# Mutations in an antibody Fv designed against a Bacillus NlpC/P60 family protein

Target sequence: MKKYEGKPYKYGGNSPKTGFDCSGLMQWGYGTQGIKLPRTAQDQYNKTTRVEKKALQPGDLVFFKGTVAGKSGITHVGMYIGNNKFYSASNSGVGEASLDSTYWSKYIAGYGRIK

Starting Fv: VH: DVQLQESGPSLVKPSQTLSLTCSVTGDSVSNGAWSWIRKFPGNRLEYMGFVNFRGYTRYNPSLKSRISITRDTSKNQYYLDLNSVTTEDTATYYCANDNFDYWGQGTLVTVSA VL: DIVLTQSPATLSVTPGNSVSLSCRASQSVGKFLHWYQQKSHESPRLLIKYASILQSGIPSRFSGSGSGTDFTLSINSVETEDFGMYFCQQDHGPNETFGGGTKLEIK

Predicted complex (target, then binder):
């Protein structure tokens, strides 16, 4: 299914004053589809069904740990958009990133599917 | 404080396997990612690869058929094996953590007949 | 691979003067560009992460700027302890790469 492209990324050619954090972006994006996700990345991890990388489909969540100093557990989440890429809100802004990036590949903790 | 220390032979013959150990204190190799980097004569740095908290590895493509990075969480160590070395593998080898804010002191390995 | 080109290769400076070191990437690395100092017989020392974030314990005379392909490390009022090699490094691509280095030396 191809319906997960790019939705929040035109948010107002205004930069948001507070910005999305990573789990807030997922919550907002899926909220527009009528799907409620928990507020934190860790709870989103706990609430989704585990998925192996080879079974990834667009719309599945990608979870990371170790991306925030001093914080244990899941520290980042994005949405898989196909072609080994995911979409997230990070320090470099809201946008696409590659699962093949050396930086991101260090921190992948697993994948999840919304039921 | 996190400390990393490389150990292993300083001289290896061509065609043999270069094997190094990184001993870590102040953090667990079960967390984060743990890297090997080398510096050639002439000050060129080359990233070699990492092993992370899941045991996942990623290697420099130029080394991928020759390199293996493993860890032993009970000893809090991780390892570099580089097969079939040549004199072009002569370098100072460093271990480092995932943020590269902690590095070992480096160990010079000379490959010579 | 993403090639990082550092210039100049050598920079001679009198202590007290300010300098800027350049790192140019062959393709965009966003903000995933980091700076290191390495003195003779020492391990690399991380100075700047994510183009501009000064690391703990690094003097405030160091700063970084840029994004995408063009990055600058600035040293305001160089001190004698600052002489040595400086490297940039990127981890945006599938293979991490380092620049060739800039040697900062006393004039």
């Amino acid at each position: 299914m191809k319906k997960y492209e790019g939705k929040p990324y035109k948010y107002g050619g205004n930069s948001p004053k507070t910005g999305f954090d990573c789990s807030g972006l997922m919550q907002w994006g899926y909220g527009t589809q009528g799907i409620k996700l928990p507020r934190t990345a860790q709870d989103q991890y706990n609430k989704t069904t585990r998925v192996e990388k080879k079974a990834l489909q667009p719309g599945d969540l990608v979870f990371f740990k170790g991306t925030v100093a001093g914080k244990s557990g899941i520290t980042h989440v994005g949405m898989y958009i196909g072609n080994n890429k995911f979409y997230s809100a990070s320090n470099s802004g809201v946008g696409e990133a590659s699962l093949d990036s050396t930086y991101w590949s260090k921190y992948i903790a697993g994948y999840g599917r919304i039921k | 404080d996190v400390q990393l220390q490389e150990s292993g032979p300083s001289l290896v013959k061509p065609s043999q396997t270069l094997s190094l150990t990184c001993s870590v204190t102040g953090d667990s190799v079960s967390n984060g990612a743990w890297s090997w980097i080398r510096k050639f004569p002439g000050n060129r740095l080359e990233y070699m690869g990492f092993v992370n908290f899941r045991g996942y590895t990623r290697y420099n493509p130029s080394l991928k058929s020759r390199i293996s990075i493993t860890r032993d969480t009970s000893k809090n160590q991780y390892y570099l094996d580089l097969n079939s070395v040549t004199t072009e593998d002569t370098a100072t080898y460093y271990c480092a953590n995932d943020n590269f804010d902690y590095w070992g002191q480096g160990t010079l390995v000379t490959v010579s007949a | 691979d993403i090639v990082l080109t550092q210039s100049p290769a050598t920079l001679s400076v009198t202590p007290g003067n300010s300098v800027s070191l350049s790192c140019r990437a062959s393709q965009s690395v966003g903000k995933f560009l980091h700076w290191y100092q390495q003195k003779s017989h020492e391990s690399p020392r991380l100075l700047i992460k994510y183009a501009s974030i000064l690391q703990s314990g690094i003097p405030s005379r160091f700063s970084g700027s840029g994004s995408g392909t063009d990055f600058t490390l600035s040293i305001n009022s160089v001190e004698t302890e600052d002489f040595g090699m400086y490297f940039c490094q990127q981890d945006h691509g599938p293979n991490e790469t380092f620049g060739g280095g800039t040697k900062l030396e006393i004039k």

The site on this Bacillus NlpC/P60 family protein centres on a helical stretch from T102 to Y107, flanked by D100, S101, I108 and A109. Loops spanning K65 to A69 and N91 to S92 lie alongside. In the starting design, VL mainly covers S101 to W104, while VH mainly covers S105 to A109.

Binder residues carry the prefix VH or VL, and unprefixed residues belong to the target. Numbering is sequential along each chain. Each mutant is built on and compared with the best design so far, called the template. All structures and effects are computed, and none is confirmed by experiment.

## VL F32H/P94K

VL F32 in CDR-L1 rests against Y103 and W104, and the backbone of VL P94 in CDR-L3 hydrogen-bonds to T102. In the prediction, the F32H/P94K mutant looks like an improvement, and it becomes the template.

VL H32 keeps the contact with Y103, and VL K94 lies against D100. The backbone at VL 93 to 95 gives up hydrogen bonds to T102, although the main-chain pairing of VL G93 with T102 survives and VL E96 gains a bond to that threonine. A lysine may suit the acidic D100, but neither mutation can be credited alone.

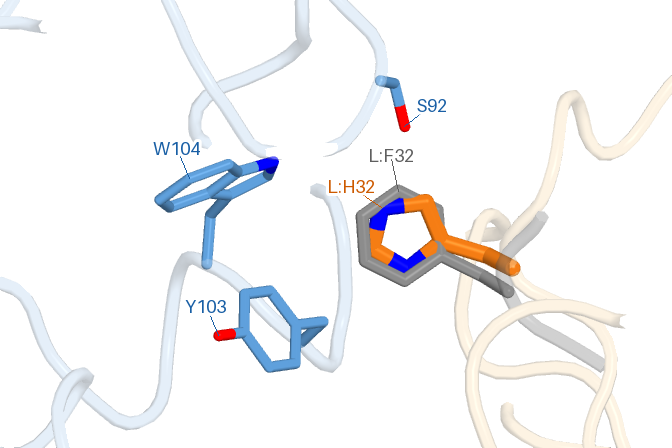
VL F32H near S92, Y103 and W104, with the old side chain in gray, the new one in orange and target residues in blue. Each close-up shows one of several predicted models, with close polar atoms joined by dashes; the text counts only contacts that most of the models share.

## VL K31R

VL K31 in CDR-L1 only grazes S92. With K31R, predicted binding stays put, and the template is unchanged. The arginine makes fuller contact with S92, but exchanging one long cation for another beside a small, neutral residue probably adds little.

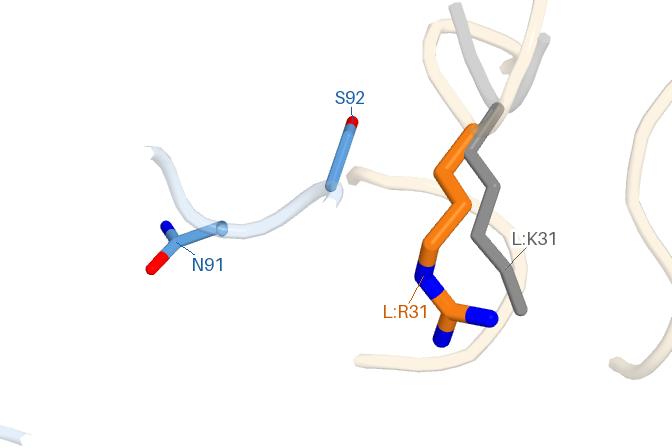
VL K31R beside N91 and S92.

## VH F53S

VH F53 in CDR-H2 sits against K65, Y107 and A109. According to the prediction, the F53S mutant binds worse than the template, so it is dropped. Its pose is too uncertain to assign new contacts. Serine is probably too small and polar to cover the surface formed by a lysine chain, a tyrosine ring and an alanine methyl group.

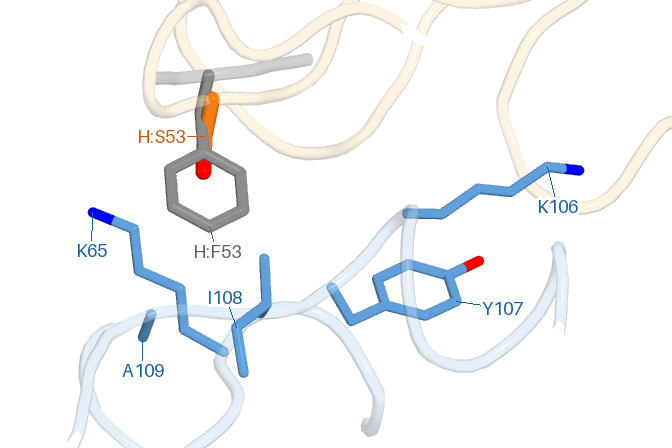
VH F53S with K65, K106, Y107, I108 and A109.

## VL G93K

VL G93 in CDR-L3 forms a main-chain hydrogen bond with the backbone of T102. As modelled, the G93K mutant looks like a large step backward and is discarded. No reliable pose emerges. Glycine may allow a close approach or a loop conformation that a residue with a side chain cannot match.

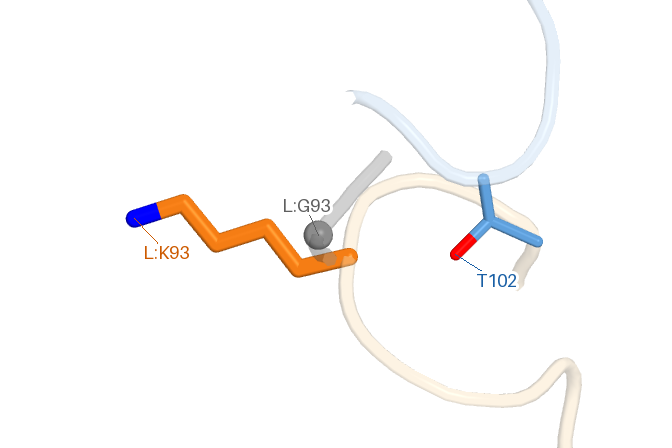
VL G93K next to T102.

## VH N99F

VH N99 in CDR-H3 makes only marginal contact with Y107. When N99F is introduced, computed binding holds about level, and the template keeps its asparagine. The new ring lies against T67 and A69. Nonpolar contact with this loop apparently offers no net advantage.

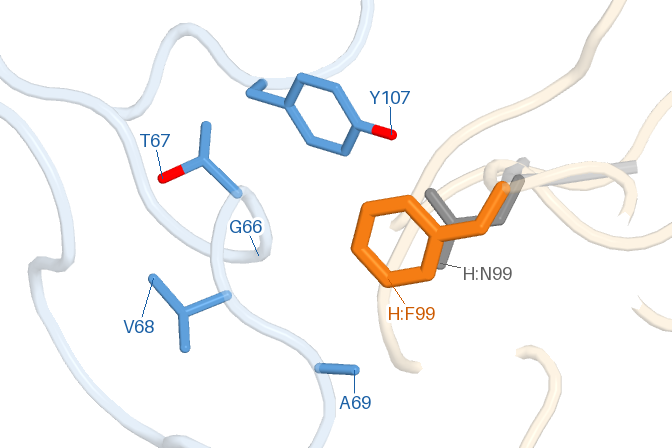
VH N99F with G66, T67, V68, A69 and Y107.

## VH F50Y/VL G93S

VH F50 in CDR-H2 contacts S105 and K106, while VL G93 pairs with the T102 backbone. The prediction has the F50Y/G93S mutant binding far worse than the template, and it is set aside. The complex cannot be placed with confidence. Losing the glycine again is a plausible cause, although the added tyrosine hydroxyl could also crowd the helix.

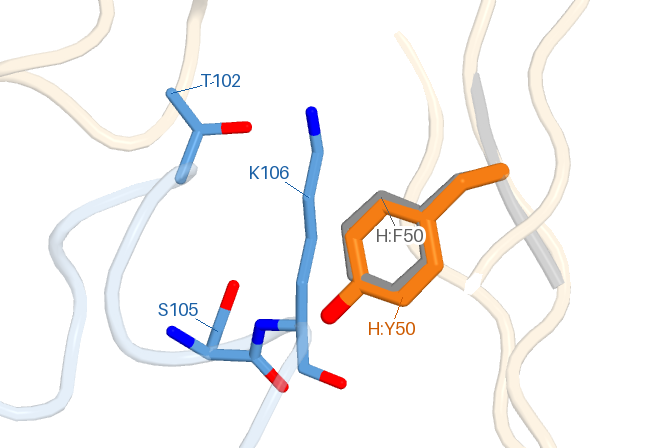
VH F50Y laid onto the template's pose, with T102, S105 and K106.

## VH R54W/D98E

In the template, VH R54 in CDR-H2 hydrogen-bonds to the I108 backbone, and VH D98 in CDR-H3 both touches and hydrogen-bonds to Y107. The R54W/D98E mutant looks like a major setback in predicted binding and is not kept.

Its contacts remain unresolved. Tryptophan lacks the flexible reach of arginine, and the longer glutamate may misplace the carboxylate that meets Y107. Either change could account for the loss.

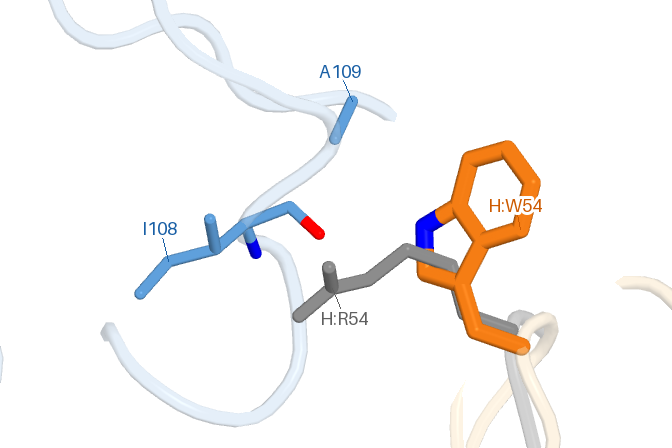
VH R54W superimposed on the template's pose, near I108 and A109.

## VH R54F/R58N

VH R54 bonds to the I108 backbone, while VH R58, also in CDR-H2, bonds to the backbone of D100 and forms a salt bridge with its side chain. With R54F/R58N, predicted binding falls sharply, and both arginines are retained.

There is no dependable structure for this mutant. The arginines may secure opposite ends of the helical stretch, but their separate contributions are unknown.

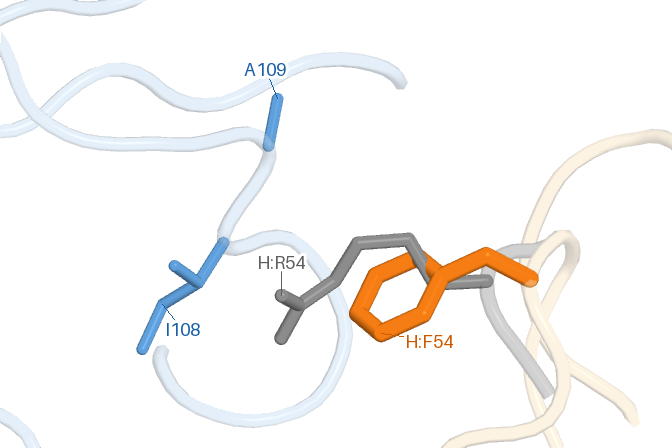
VH R54F laid onto the template's pose, near I108 and A109.

## VH F53I/D98W

VH F53 covers K65, Y107 and A109, and VH D98 hydrogen-bonds to the same tyrosine. According to the prediction, the F53I/D98W mutant binds far worse than the template and is rejected.

Its binding geometry is uncertain. Isoleucine removes a flat aromatic face, and tryptophan puts a bulky ring in place of a small acceptor, so the pair may disturb the fit around Y107.

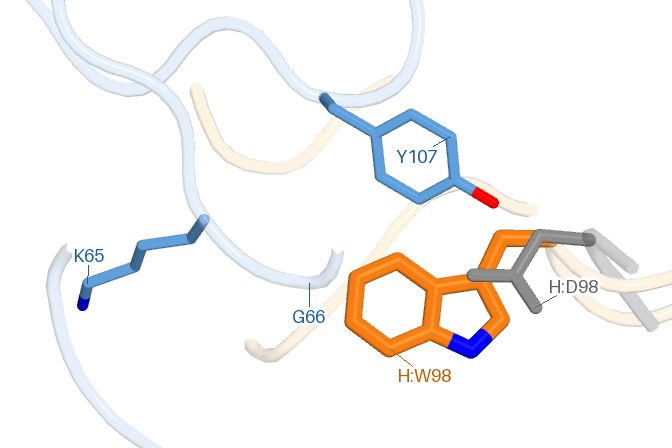
VH D98W with K65, G66 and Y107.

## VH F53G/VL G93S

VH F53 supplies the ring against K65, Y107 and A109, and VL G93 supplies the main-chain bond to T102. In the calculation, the F53G/G93S mutant looks like a large step backward, and the template stands.

No trustworthy pose is available. Both positions have already lost predicted binding when mutated singly to other residues, so both mutations may contribute here.

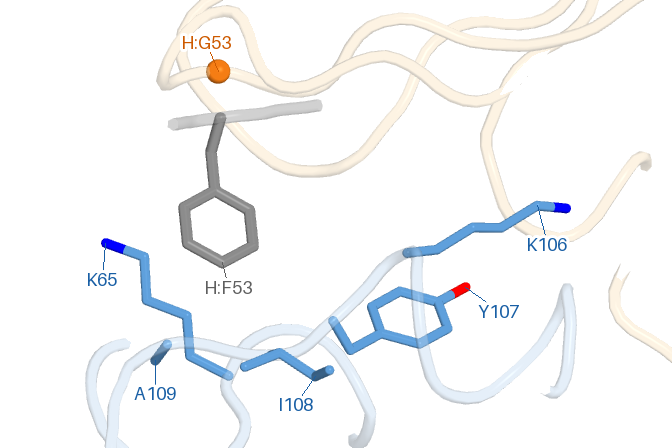
VH F53G overlaid on the template's pose, with K65 and K106 to A109.

## VH F50L/Y56R

VH F50 lies against S105 and K106, and VH Y56, also in CDR-H2, just brushes S105. When F50L/Y56R is introduced, expected binding drops steeply, and neither mutation is carried forward.

New contacts cannot be assigned reliably. Leucine may cover the helix less well than phenylalanine, or an added positive charge may be unfavourable in the neighbourhood of K106.

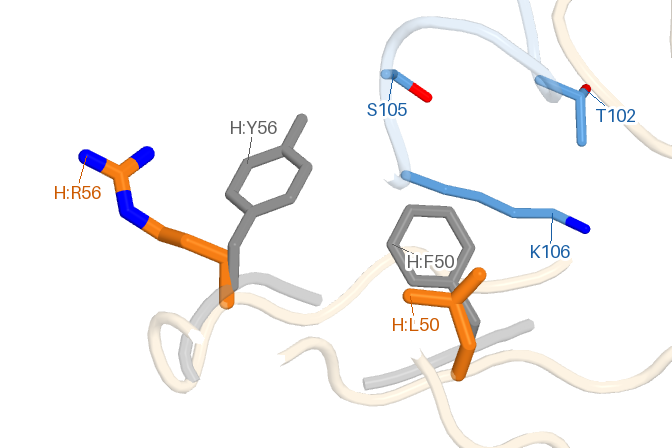
VH F50L/Y56R with T102, S105 and K106.

## VH N99K

VH N99 still has only slight contact with Y107. The N99K mutant is predicted to bind better than the template and replaces it.

The lysine hydrogen-bonds to the G66 backbone and to Y107, linking the target's loop and helix. Phenylalanine reaches the same loop without benefit, which suggests that the gain comes from a long, flexible hydrogen-bond donor rather than from size alone.

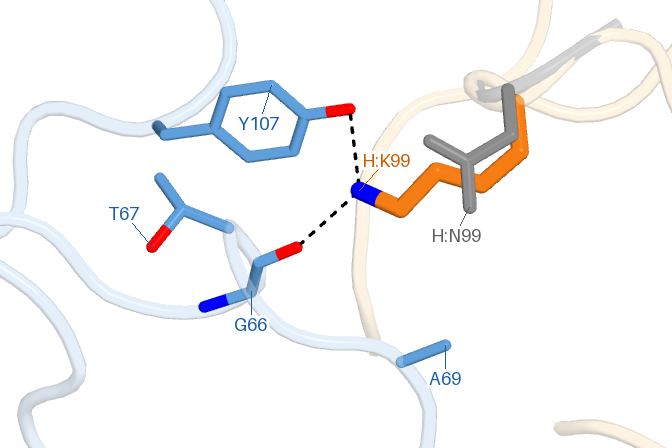
VH N99K with G66, T67, A69 and Y107.

## VH D98S

VH D98, now next to VH K99, touches Y107 and hydrogen-bonds to it. As computed, the D98S mutant looks like a step backward, so the aspartate stays.

Serine preserves both interactions and adds a bond from its own backbone to K106, but VH K99 loses its bond to Y107. The aspartate's negative charge may help to position the neighbouring lysine. A substitution can thus keep its own contacts while costing those of another residue.

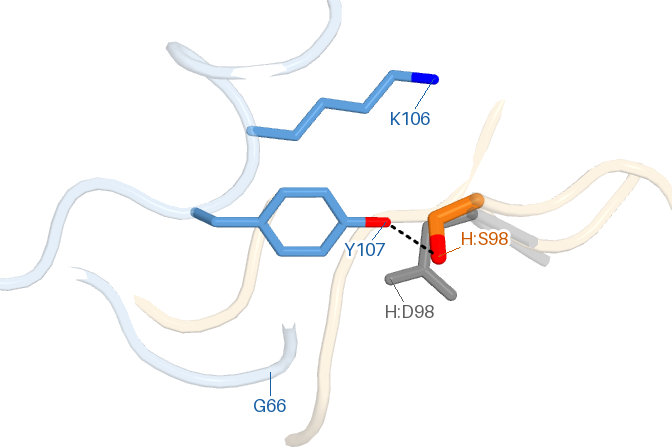
VH D98S with G66, K106 and Y107.

## VH R58S/VL G93N

VH R58 hydrogen-bonds to the D100 backbone, and VL G93 to the T102 backbone. With R58S/G93N, modelled binding goes down sharply, and the mutant is dropped.

It yields no well-defined pose. The result fits the large losses in every other mutant lacking VL G93, although serine at VH 58 is probably also too short to reach D100.

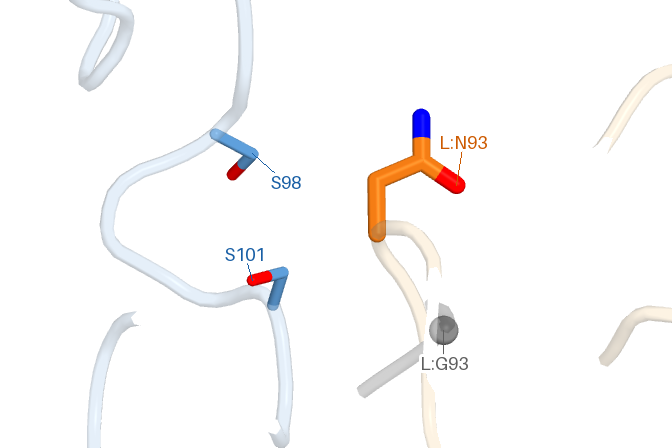
VL G93N near target residues S98 and S101.

## VL K31R/Y50F

In the current template, VL K31 rests against S92, and VL Y50 in CDR-L2 hydrogen-bonds to Y103. According to the prediction, the K31R/Y50F mutant binds better than the template, and both mutations are adopted.

VL R31 maintains the S92 contact, while VL F50 trades the hydrogen bond for packing against Y103. VL K31R alone makes little difference on the earlier template, which hints that Y103 prefers a plain aromatic partner. However, VL Y50F is not tested alone and the template has changed, so the gain belongs to the pair.

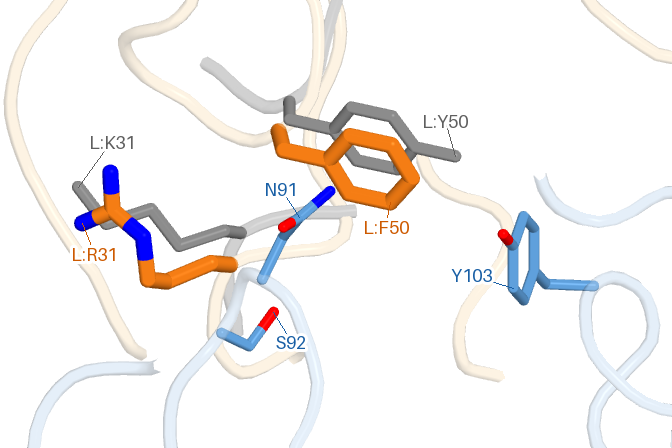
VL K31R/Y50F with N91, S92 and Y103.

## The design with VH N99K and VL K31R/F32H/Y50F/P94K

The best design overall carries these five mutations. It is predicted to bind far better than the starting Fv, with moderate confidence in the modelled interface.

Final Fv: VH: DVQLQESGPSLVKPSQTLSLTCSVTGDSVSNGAWSWIRKFPGNRLEYMGFVNFRGYTRYNPSLKSRISITRDTSKNQYYLDLNSVTTEDTATYYCANDKFDYWGQGTLVTVSA VL: DIVLTQSPATLSVTPGNSVSLSCRASQSVGRHLHWYQQKSHESPRLLIKFASILQSGIPSRFSGSGSGTDFTLSINSVETEDFGMYFCQQDHGKNETFGGGTKLEIK

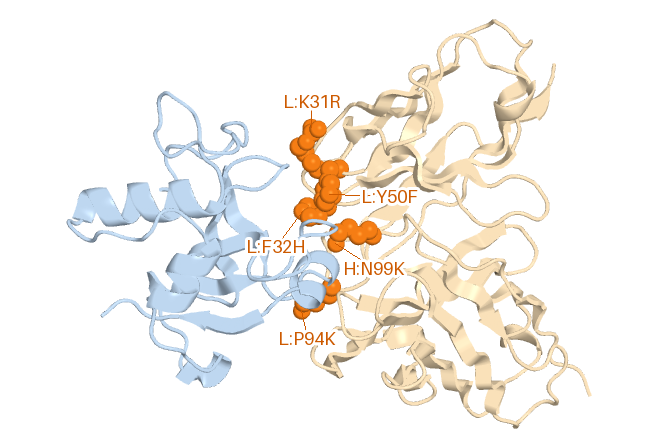
The whole final complex, with the target in pale blue, the binder in pale orange and side chains that differ from the start as orange spheres.

## What the target wants from a binder

The predictions favour close backbone contact at the start of the helix. VL D91, VL H92 and VL G93 bond through their main chains to S101, T102 and Y103, and glycine appears to be needed at VL 93. Nearby, Y103 takes the rings of VL H32 and VL F50, and VL K94 lies against D100, although each of these residues arrives as part of a pair. VL E96 forms a salt bridge with K106, which VH A33 and VH N52 also contact, but these three positions are untested.

Around Y107, the predictions favour a large aromatic residue at VH 53, aspartate at VH 98 and a long donor such as lysine at VH 99 that also reaches the G66 backbone. Single mutants support each of these choices. Keeping phenylalanine at VH 50 and arginine at VH 54 and VH 58 is also favoured, though only on evidence from double mutants.

The changes to avoid are adding a side chain at VL 93, shrinking VH F53, replacing VH D98 and removing the arginines that bond to the target backbone. Extra contact alone, as with phenylalanine at VH 99, is not enough to improve predicted binding.